The starting design was an 88-residue minibinder set against a pierisin-like domain-containing protein from Streptomyces.

Target sequence: MHPFSTTERVRVYTATSPVTELLVPARAIVAPARVFRGDSRDPSEIFLTGFRVRSDFTNTDLKEYGLRNAPSPWLGCSRRAREAACFPQRSRGTTWVYEIESPGIGIEMNRVIGINYVFRHEQEIVFVHDVPPSRIVRAERWSWGTPTGRVAAHHLREQATVPHAT

Starting binder sequence: GFNVYIEVDGEQVFLAVSDEDLFAYIEQAPEEERRRLAKENGLEDLLERLEKVETEEELEEIIQEILALGKKKGKTVTIFVAERIAEQ

Predicted complex (target, then binder):
Amino acid sequence: MHPFSTTERVRVYTATSPVTELLVPARAIVAPARVFRGDSRDPSEIFLTGFRVRSDFTNTDLKEYGLRNAPSPWLGCSRRAREAACFPQRSRGTTWVYEIESPGIGIEMNRVIGINYVFRHEQEIVFVHDVPPSRIVRAERWSWGTPTGRVAAHHLREQATVPHAT
Amino acid sequence: GFNVYIEVDGEQVFLAVSDEDLFAYIEQAPEEERRRLAKENGLEDLLERLEKVETEEELEEIIQEILALGKKKGKTVTIFVAERIAEQ
């Protein structure tokens, strides 16, 4: 009796990703309606450029990325804004959490690593392609685990000059 | 058959699944929506060819044509092709 393998080869075709093949369970391939990404860069920059895959990194091992935070090409996001807010704050205390609608196909890290993943609470989904600015709809400023303001992408196109802190 | 998923600017335009375990967490978008998006992006003929593909070489040709069309139109196209690598 052979155990049935759940490992699949998934080929990825996109103009912006260095990744051309993955060995992941098919059940880890998801299309989330919404994800969040913490980043210290200001909305005036991110609403114009979006988020880019780090094409100069060559380590595509998802377990090394997830368990050891190895430098990797992946764009990491969370299903939860609070979890997305936690990582950049280690370096400064204030960060932005970007809300991304329909970012496309991602890989759910909990399904890659499994029940013993120490960071399961992060509900991380990683992307092999860029997130264009058109998919980034809001930015929320966070200080020490508390949201302190929001900026909508539409307001920036109407020449809003500052986040609405008041 | 093949297991293929295609998005244009994050919206599903094609999903073919021959193995129920592959793409298990991807819902198929309503057919009307997929047909509308295919028409809007000029993909109707290519997606019909993709439904009939039988060889890996033909699959690759169709994929490259879809990617080229997306680049020409300034659209982000992402294509996932899944297959099992383990057998009985």

All structures were computed, and the effect of each change was inferred from the predicted interface rather than measured.

The binder's third strand lay alongside a target strand, with binder Ile79, Val81 and Glu83 making backbone hydrogen bonds to target Tyr13, Arg11 and Arg9. Binder Phe80 rested on a hydrophobic patch formed by target Val10, Val12, Ile105 and Val128. From the binder's third helix, Glu60, Ile63 and Leu67 gathered around target Tyr13, while a binder loop spanning Leu22 to Ile26 covered the target stretch from Ala26 to Ala31.

## Mutant 1

The binder changes were Leu22 to Thr, Thr78 to Ile, Phe80 to Leu and Glu83 to Thr. The predicted grip on the target tightened, and this became the running best. Binder Thr22 added a hydrogen bond to target Glu8, which leucine's side chain could not offer, and binder Ile78 packed against target His129, previously only grazed. Binder Leu80 kept most of the hydrophobic patch, while Thr83 retained its backbone bond to target Arg9 without the salt bridge. No single change could be credited.

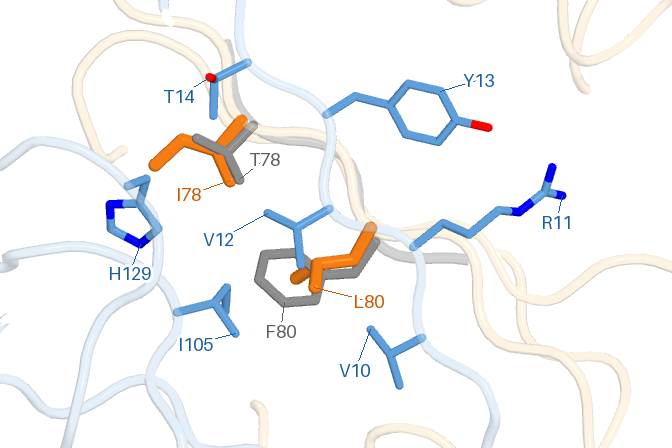
Phe80 to Leu and Thr78 to Ile, with old side chains gray, new ones orange and target residues, including Val10, Val12, Ile105 and His129, blue. These views use one predicted model apiece and draw its polar contacts as dashes; the text counts only contacts that most of the models share.

## Mutant 2

With Glu11 to Pro and Ile63 to Thr, the binder was predicted to grip far worse and could not be placed reliably. Binder Ile63 had leaned on target Tyr13, whereas binder Glu11, in the second strand, hardly reached the target. Proline may have disrupted that strand, or threonine may have given the tyrosine too little hydrophobic cover.

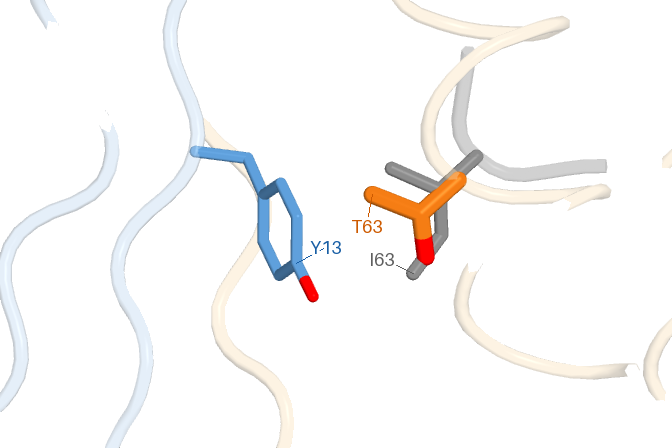
Ile63 to Thr beside target Tyr13, with the mutant laid onto the earlier pose.

## Mutant 3

Under Glu56 to Ala and Val81 to Phe, the modelled interface became weaker. Binder position 56 had no stable contact before or after. Binder Phe81 kept the backbone bond to target Arg11 but lost valine's packing on target Tyr13, suggesting that the ring fitted poorly. The binder loop also shed contacts, although new hydrogen bonds formed with target Ala15 and Thr16.

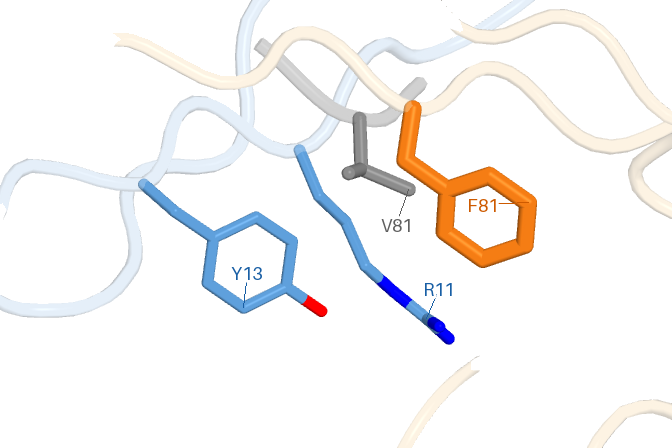
Val81 to Phe beside target Arg11 and Tyr13.

## Mutant 4

Here Glu56 to Ala and Leu80 to Phe lowered predicted binding. The restored binder phenylalanine reached target His129 but let go of target Val10, so leucine may have suited the patch better. Binder Ala56 again made no lasting contact, but it was shared with the previous mutant and could have contributed to both declines.

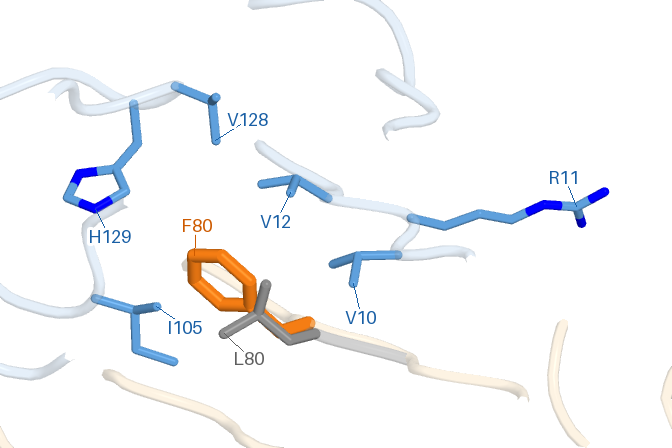
Leu80 to Phe among target Val10, Val12, Ile105 and His129.

## Mutant 5

Per the model, Tyr25 to Trp and Arg84 to His probably left recognition of the target intact. Neither was carried forward. Binder Tyr25 had lain against target Arg27, Val30 and Arg111; tryptophan instead packed on target Ile29 and hydrogen-bonded to its backbone. Binder His84 lost arginine's salt bridge to target Glu8. Either that bridge mattered little or the new contacts offset it.

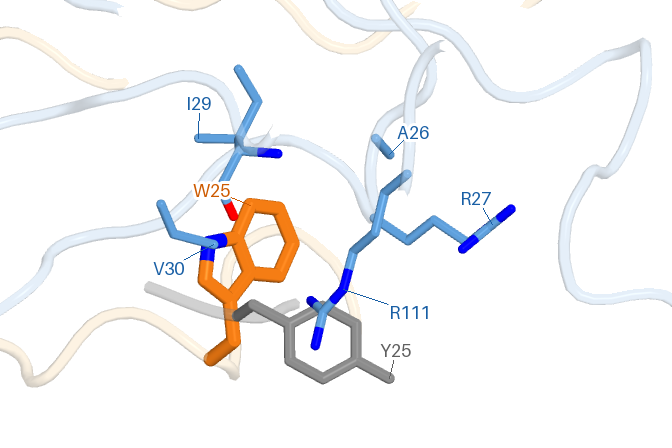
Tyr25 to Trp near target Arg27, Ile29, Val30 and Arg111.

## Mutant 6

The predicted grip of the mutant carrying Tyr25 to Phe and Leu67 to Gln loosened. Binder Phe25 left tyrosine's partners for target Ile29, without the hydrogen bond tryptophan had made, and neighbouring loop contacts fell away. Binder Gln67 still touched target Tyr13 and bonded to the backbone of target Thr14. A ring bearing a polar group may have been preferable at position 25, though the helix change could also have been responsible.

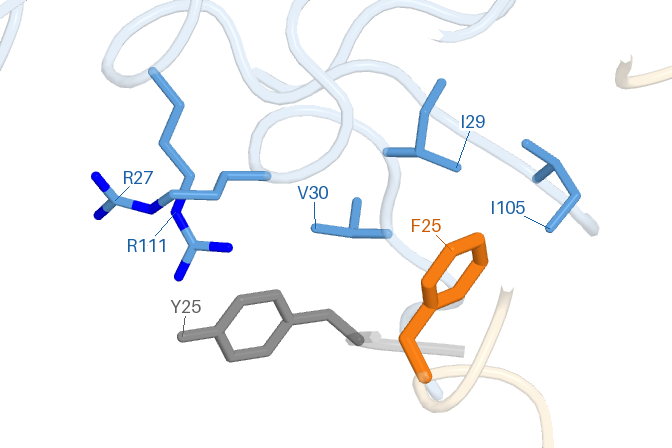
Tyr25 to Phe near target Arg27, Ile29, Val30 and Arg111.

## Mutant 7

With Glu11 to Lys and Thr83 to Glu, the binder gripped about the same in the prediction, and the running best stood. Binder Lys11 found no regular partner. Binder Glu83 kept the backbone bond and recovered the salt bridge to target Arg9, suggesting that this charge pair added little.

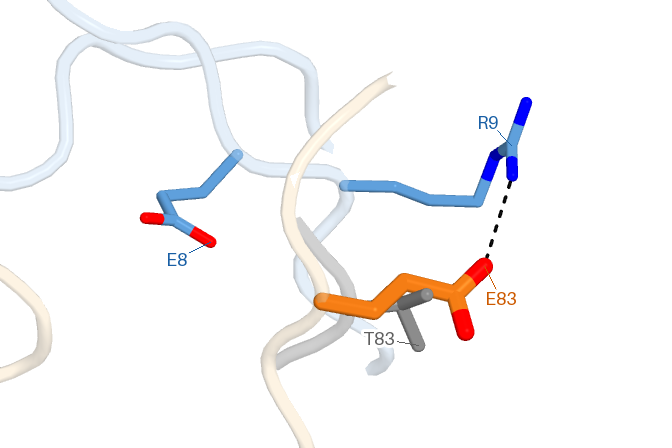
Thr83 to Glu beside target Glu8 and Arg9.

## Mutant 8

Under Glu60 to Tyr, Val77 to Asp, Thr83 to Asn and Gln88 to Leu, the computed interface became far weaker, with no dependable placement. Binder Glu60 had hydrogen-bonded to target Tyr13 and binder Thr83 had paired with target Arg9; the other two positions were peripheral. Aspartate and asparagine are poor strand formers and may have unsettled the pairing strand, but the causes could not be separated.

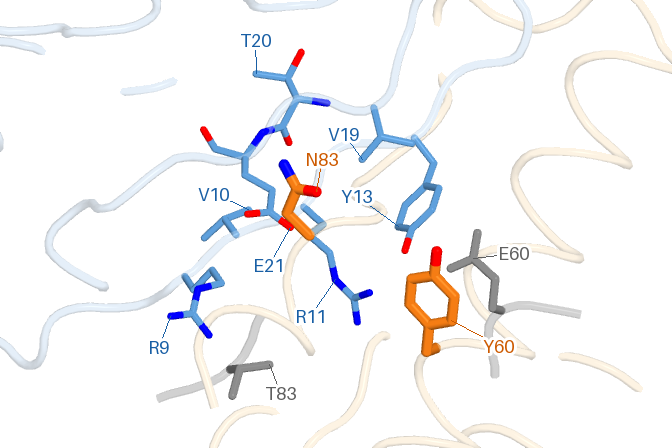
Thr83 to Asn and Glu60 to Tyr laid onto the earlier pose, near target Arg9, Arg11 and Tyr13.

## Mutant 9

Here Thr55 to Ser and Thr76 to His raised predicted binding, and both entered the running best. Neither binder loop position had held a steady contact, and afterwards His76 only brushed target Asp130. The contacts did not explain the gain.

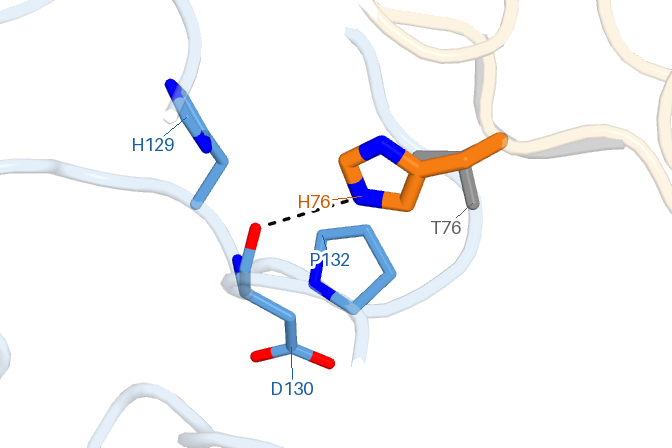
Thr76 to His near target His129, Asp130 and Pro132.

## Mutant 10

Per the model, Val77 to Tyr and Ile78 to Tyr probably impaired recognition of the target. Binder Tyr77 stayed at the margin. Binder Tyr78 kept the contact with target His129, and added packing and a hydrogen bond to the backbone at target Ile105. These extra contacts left the decline unexplained.

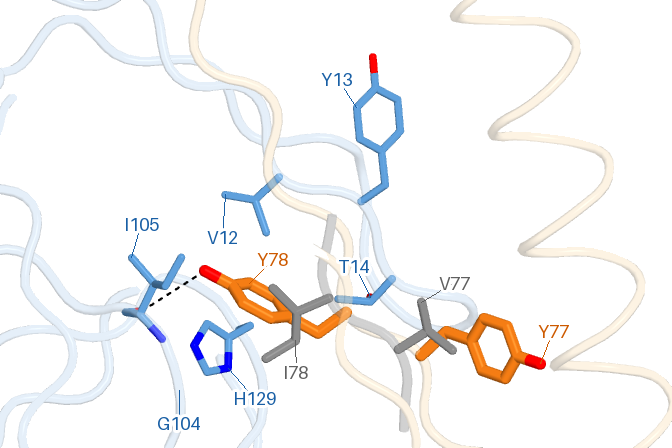
Ile78 to Tyr and Val77 to Tyr near target Tyr13, Thr14, Ile105 and His129.

## Mutant 11

The modelled grip of the mutant with Tyr25 to Ile and Ile63 to Gln loosened sharply. Binder Ile25 no longer reached target Arg27 or Arg111, whose flat charged groups can favor aromatic rings. Binder Gln63 still met target Tyr13, but binder Glu60 stopped packing there, and binder Leu80 lost target Val10. Both the loop and the helix appeared less well seated.

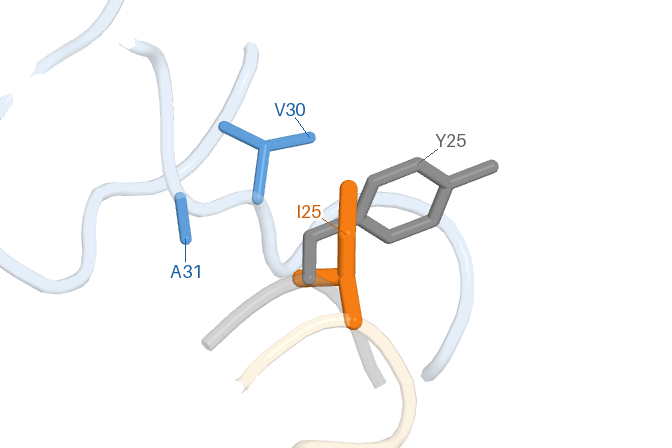
Tyr25 to Ile near target Val30 and Ala31, with the old binder laid onto the new pose.

## Mutant 12

With Ile62 to Val and Thr83 to Ser, the binder was expected to grip worse. Binder position 62 had no persistent target contact, and binder Ser83 preserved the backbone bond to target Arg9. The contacts offered no explanation; the smaller side chains may have supported the binder's own fold less well.

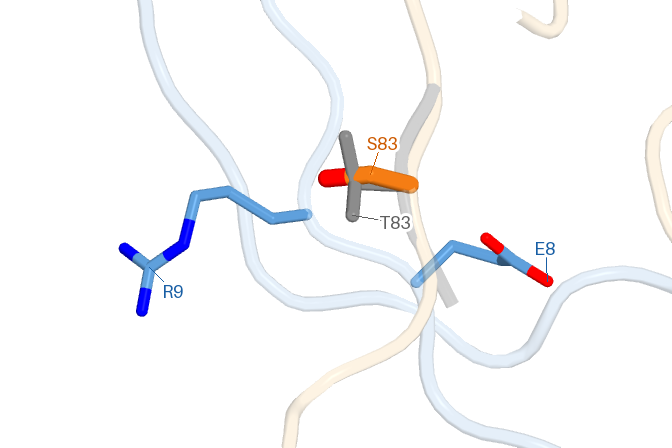
Thr83 to Ser beside target Glu8 and Arg9.

## Mutant 13

Under Tyr5 to Ile, Thr22 to Asn, Ile79 to Arg and Thr83 to Tyr, the predicted interface became far weaker, and no trustworthy arrangement emerged. The original binder residues had touched target Ile105, Glu8, Tyr13 and Arg9, respectively. A charged arginine in the hydrophobic packing around target Tyr13 was one plausible cause among several.

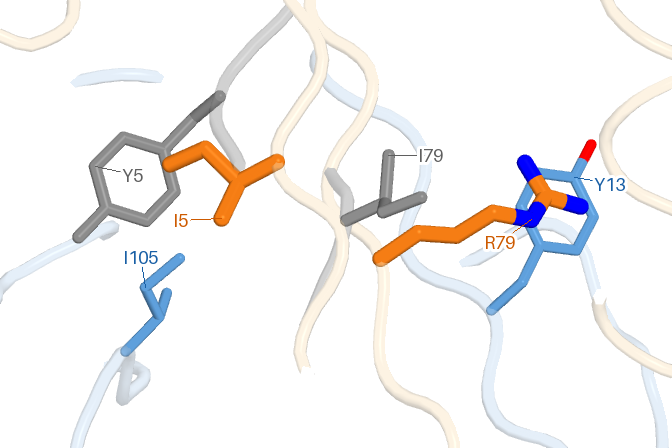
Ile79 to Arg and Tyr5 to Ile with target Tyr13 and Ile105.

## Mutant 14

Here Asp9 to Phe, Gly10 to Arg, Leu59 to Glu and Val81 to Ile greatly lowered predicted binding, and the binder shifted. Its Phe9 met target Ser134, its Arg10 found no steady partner, and its Glu59 formed a salt bridge with target Arg11. Binder Ile81 kept its backbone bond, but both it and Glu60 lacked the earlier packing on target Tyr13. New salt bridges, here and elsewhere, apparently could not compensate.

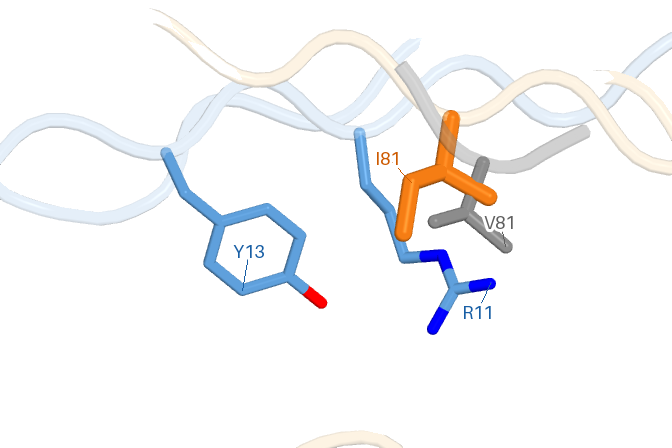
Val81 to Ile beside target Arg11 and Tyr13.

## Mutant 15

Per the model, Ala29 to Gln and Ile85 to Val probably enhanced recognition of the target, and this became the running best. Binder Val85 kept the backbone bond to target Thr7 and the packing on target Thr7 and Arg9, while adding target Glu8. Binder Gln29 made no stable contact, though nearby Ile26 replaced Phe23 against target Ile29. Either a closer fit at the strand's end or an adjusted loop could have helped.

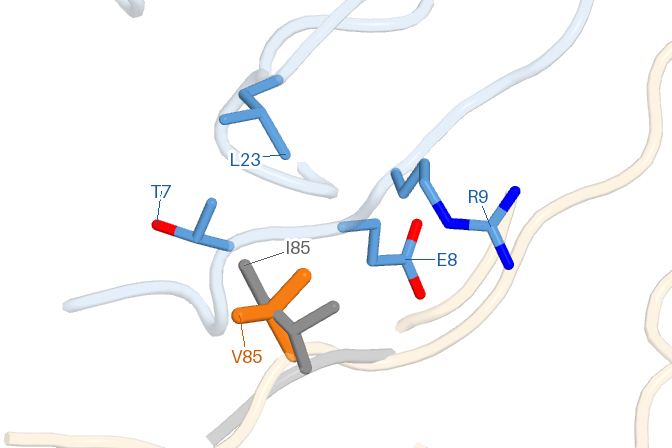
Ile85 to Val near target Thr7, Glu8 and Arg9.

## Mutant 16

The computed grip of the mutant with Asp9 to Ser and Val81 to Ala loosened greatly. Binder Asp9 had only skimmed target Arg135, and serine held no contact. Binder Ala81 maintained the backbone bond to target Arg11 but lost target Tyr13, probably because it was too short. Phenylalanine and isoleucine had lost the same packing, pointing to a narrow shape preference, although none was tested alone.

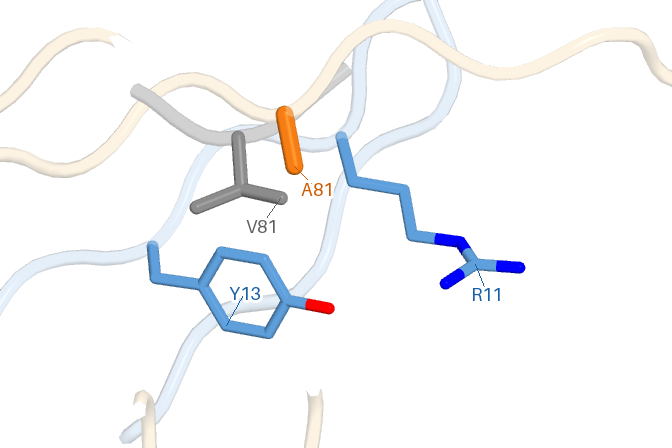
Val81 to Ala beside target Arg11 and Tyr13.

## Mutant 17

With Glu7 to Gln, Asp21 to Asn, Glu60 to Arg and Gln64 to Leu, the binder was predicted to grip worse. Binder Glu60 had formed a salt bridge with target Arg11 and both bonded to and packed on target Tyr13. Arginine kept none of this, plausibly because like charges repelled. The other three positions had made only glancing contacts, so the charge reversal was the likeliest cause.

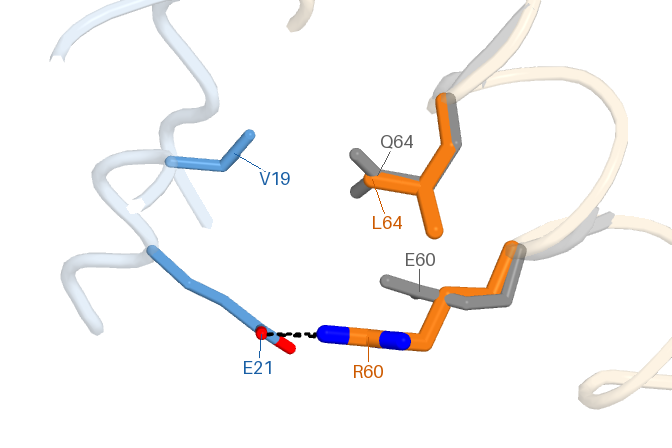
Glu60 to Arg and Gln64 to Leu with target Val19 and Glu21, the old binder laid onto the new pose.

## Mutant 18

Under Val13 to Ala and Phe14 to Tyr, the modelled interface became far weaker. These positions in the binder's second strand had no steady target contact in either form, yet binder Ile26 lost target Ile29 and Val30. Direct contacts did not account for the drop, which may have arisen from altered packing within the binder.

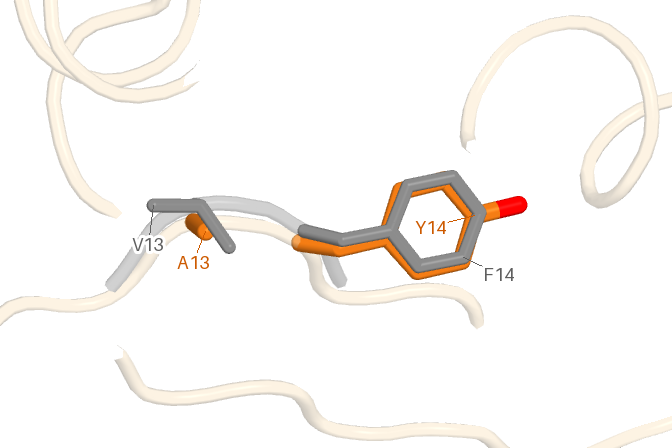
Val13 to Ala and Phe14 to Tyr, with the old binder laid onto the new pose and no target residue close enough to draw.

## The final design

Mutant 15 was the overall best, with predicted binding far better than the start. It carried Leu22 to Thr, Ala29 to Gln, Thr55 to Ser, Thr76 to His, Thr78 to Ile, Phe80 to Leu, Glu83 to Thr and Ile85 to Val.

Final binder sequence: GFNVYIEVDGEQVFLAVSDEDTFAYIEQQPEEERRRLAKENGLEDLLERLEKVESEEELEEIIQEILALGKKKGKHVIILVATRVAEQ

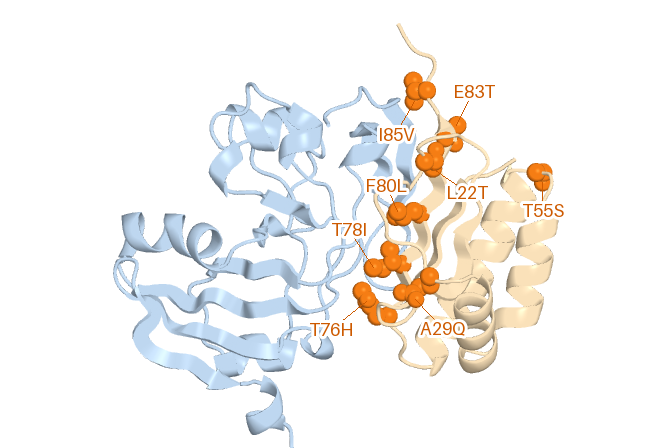
The final complex, with the target pale blue, the binder pale orange and side chains that differ from the start as orange spheres.

The predictions favored a binder whose backbone paired with target Tyr13, Arg11, Arg9 and Thr7 through positions 79, 81, 83 and 85. Target Tyr13 was best surrounded by aliphatic binder residues, namely Ile63, Leu67, Ile79 and Val81, with an acidic Glu60 linking it to target Arg11. Binder Leu80 suited the hydrophobic patch at target Val10, Val12 and Ile105, with binder Ile78 and Val85 packing on either side along the strand. Position 83 accepted threonine or glutamate. In the binder loop, the favored set was a hydrogen-bonding Thr22, tyrosine or tryptophan at 25, and a hydrophobic Ile26.

The predictions disfavored mutants that resized binder Val81, put polar residues at 63 or positive charge at 60 or 79, crowded 77 and 78 with tyrosines, or placed poor strand formers in the sheet, even away from the interface. Added salt bridges did not reliably help. Because every mutant combined changes, these preferences for individual positions remained inferences.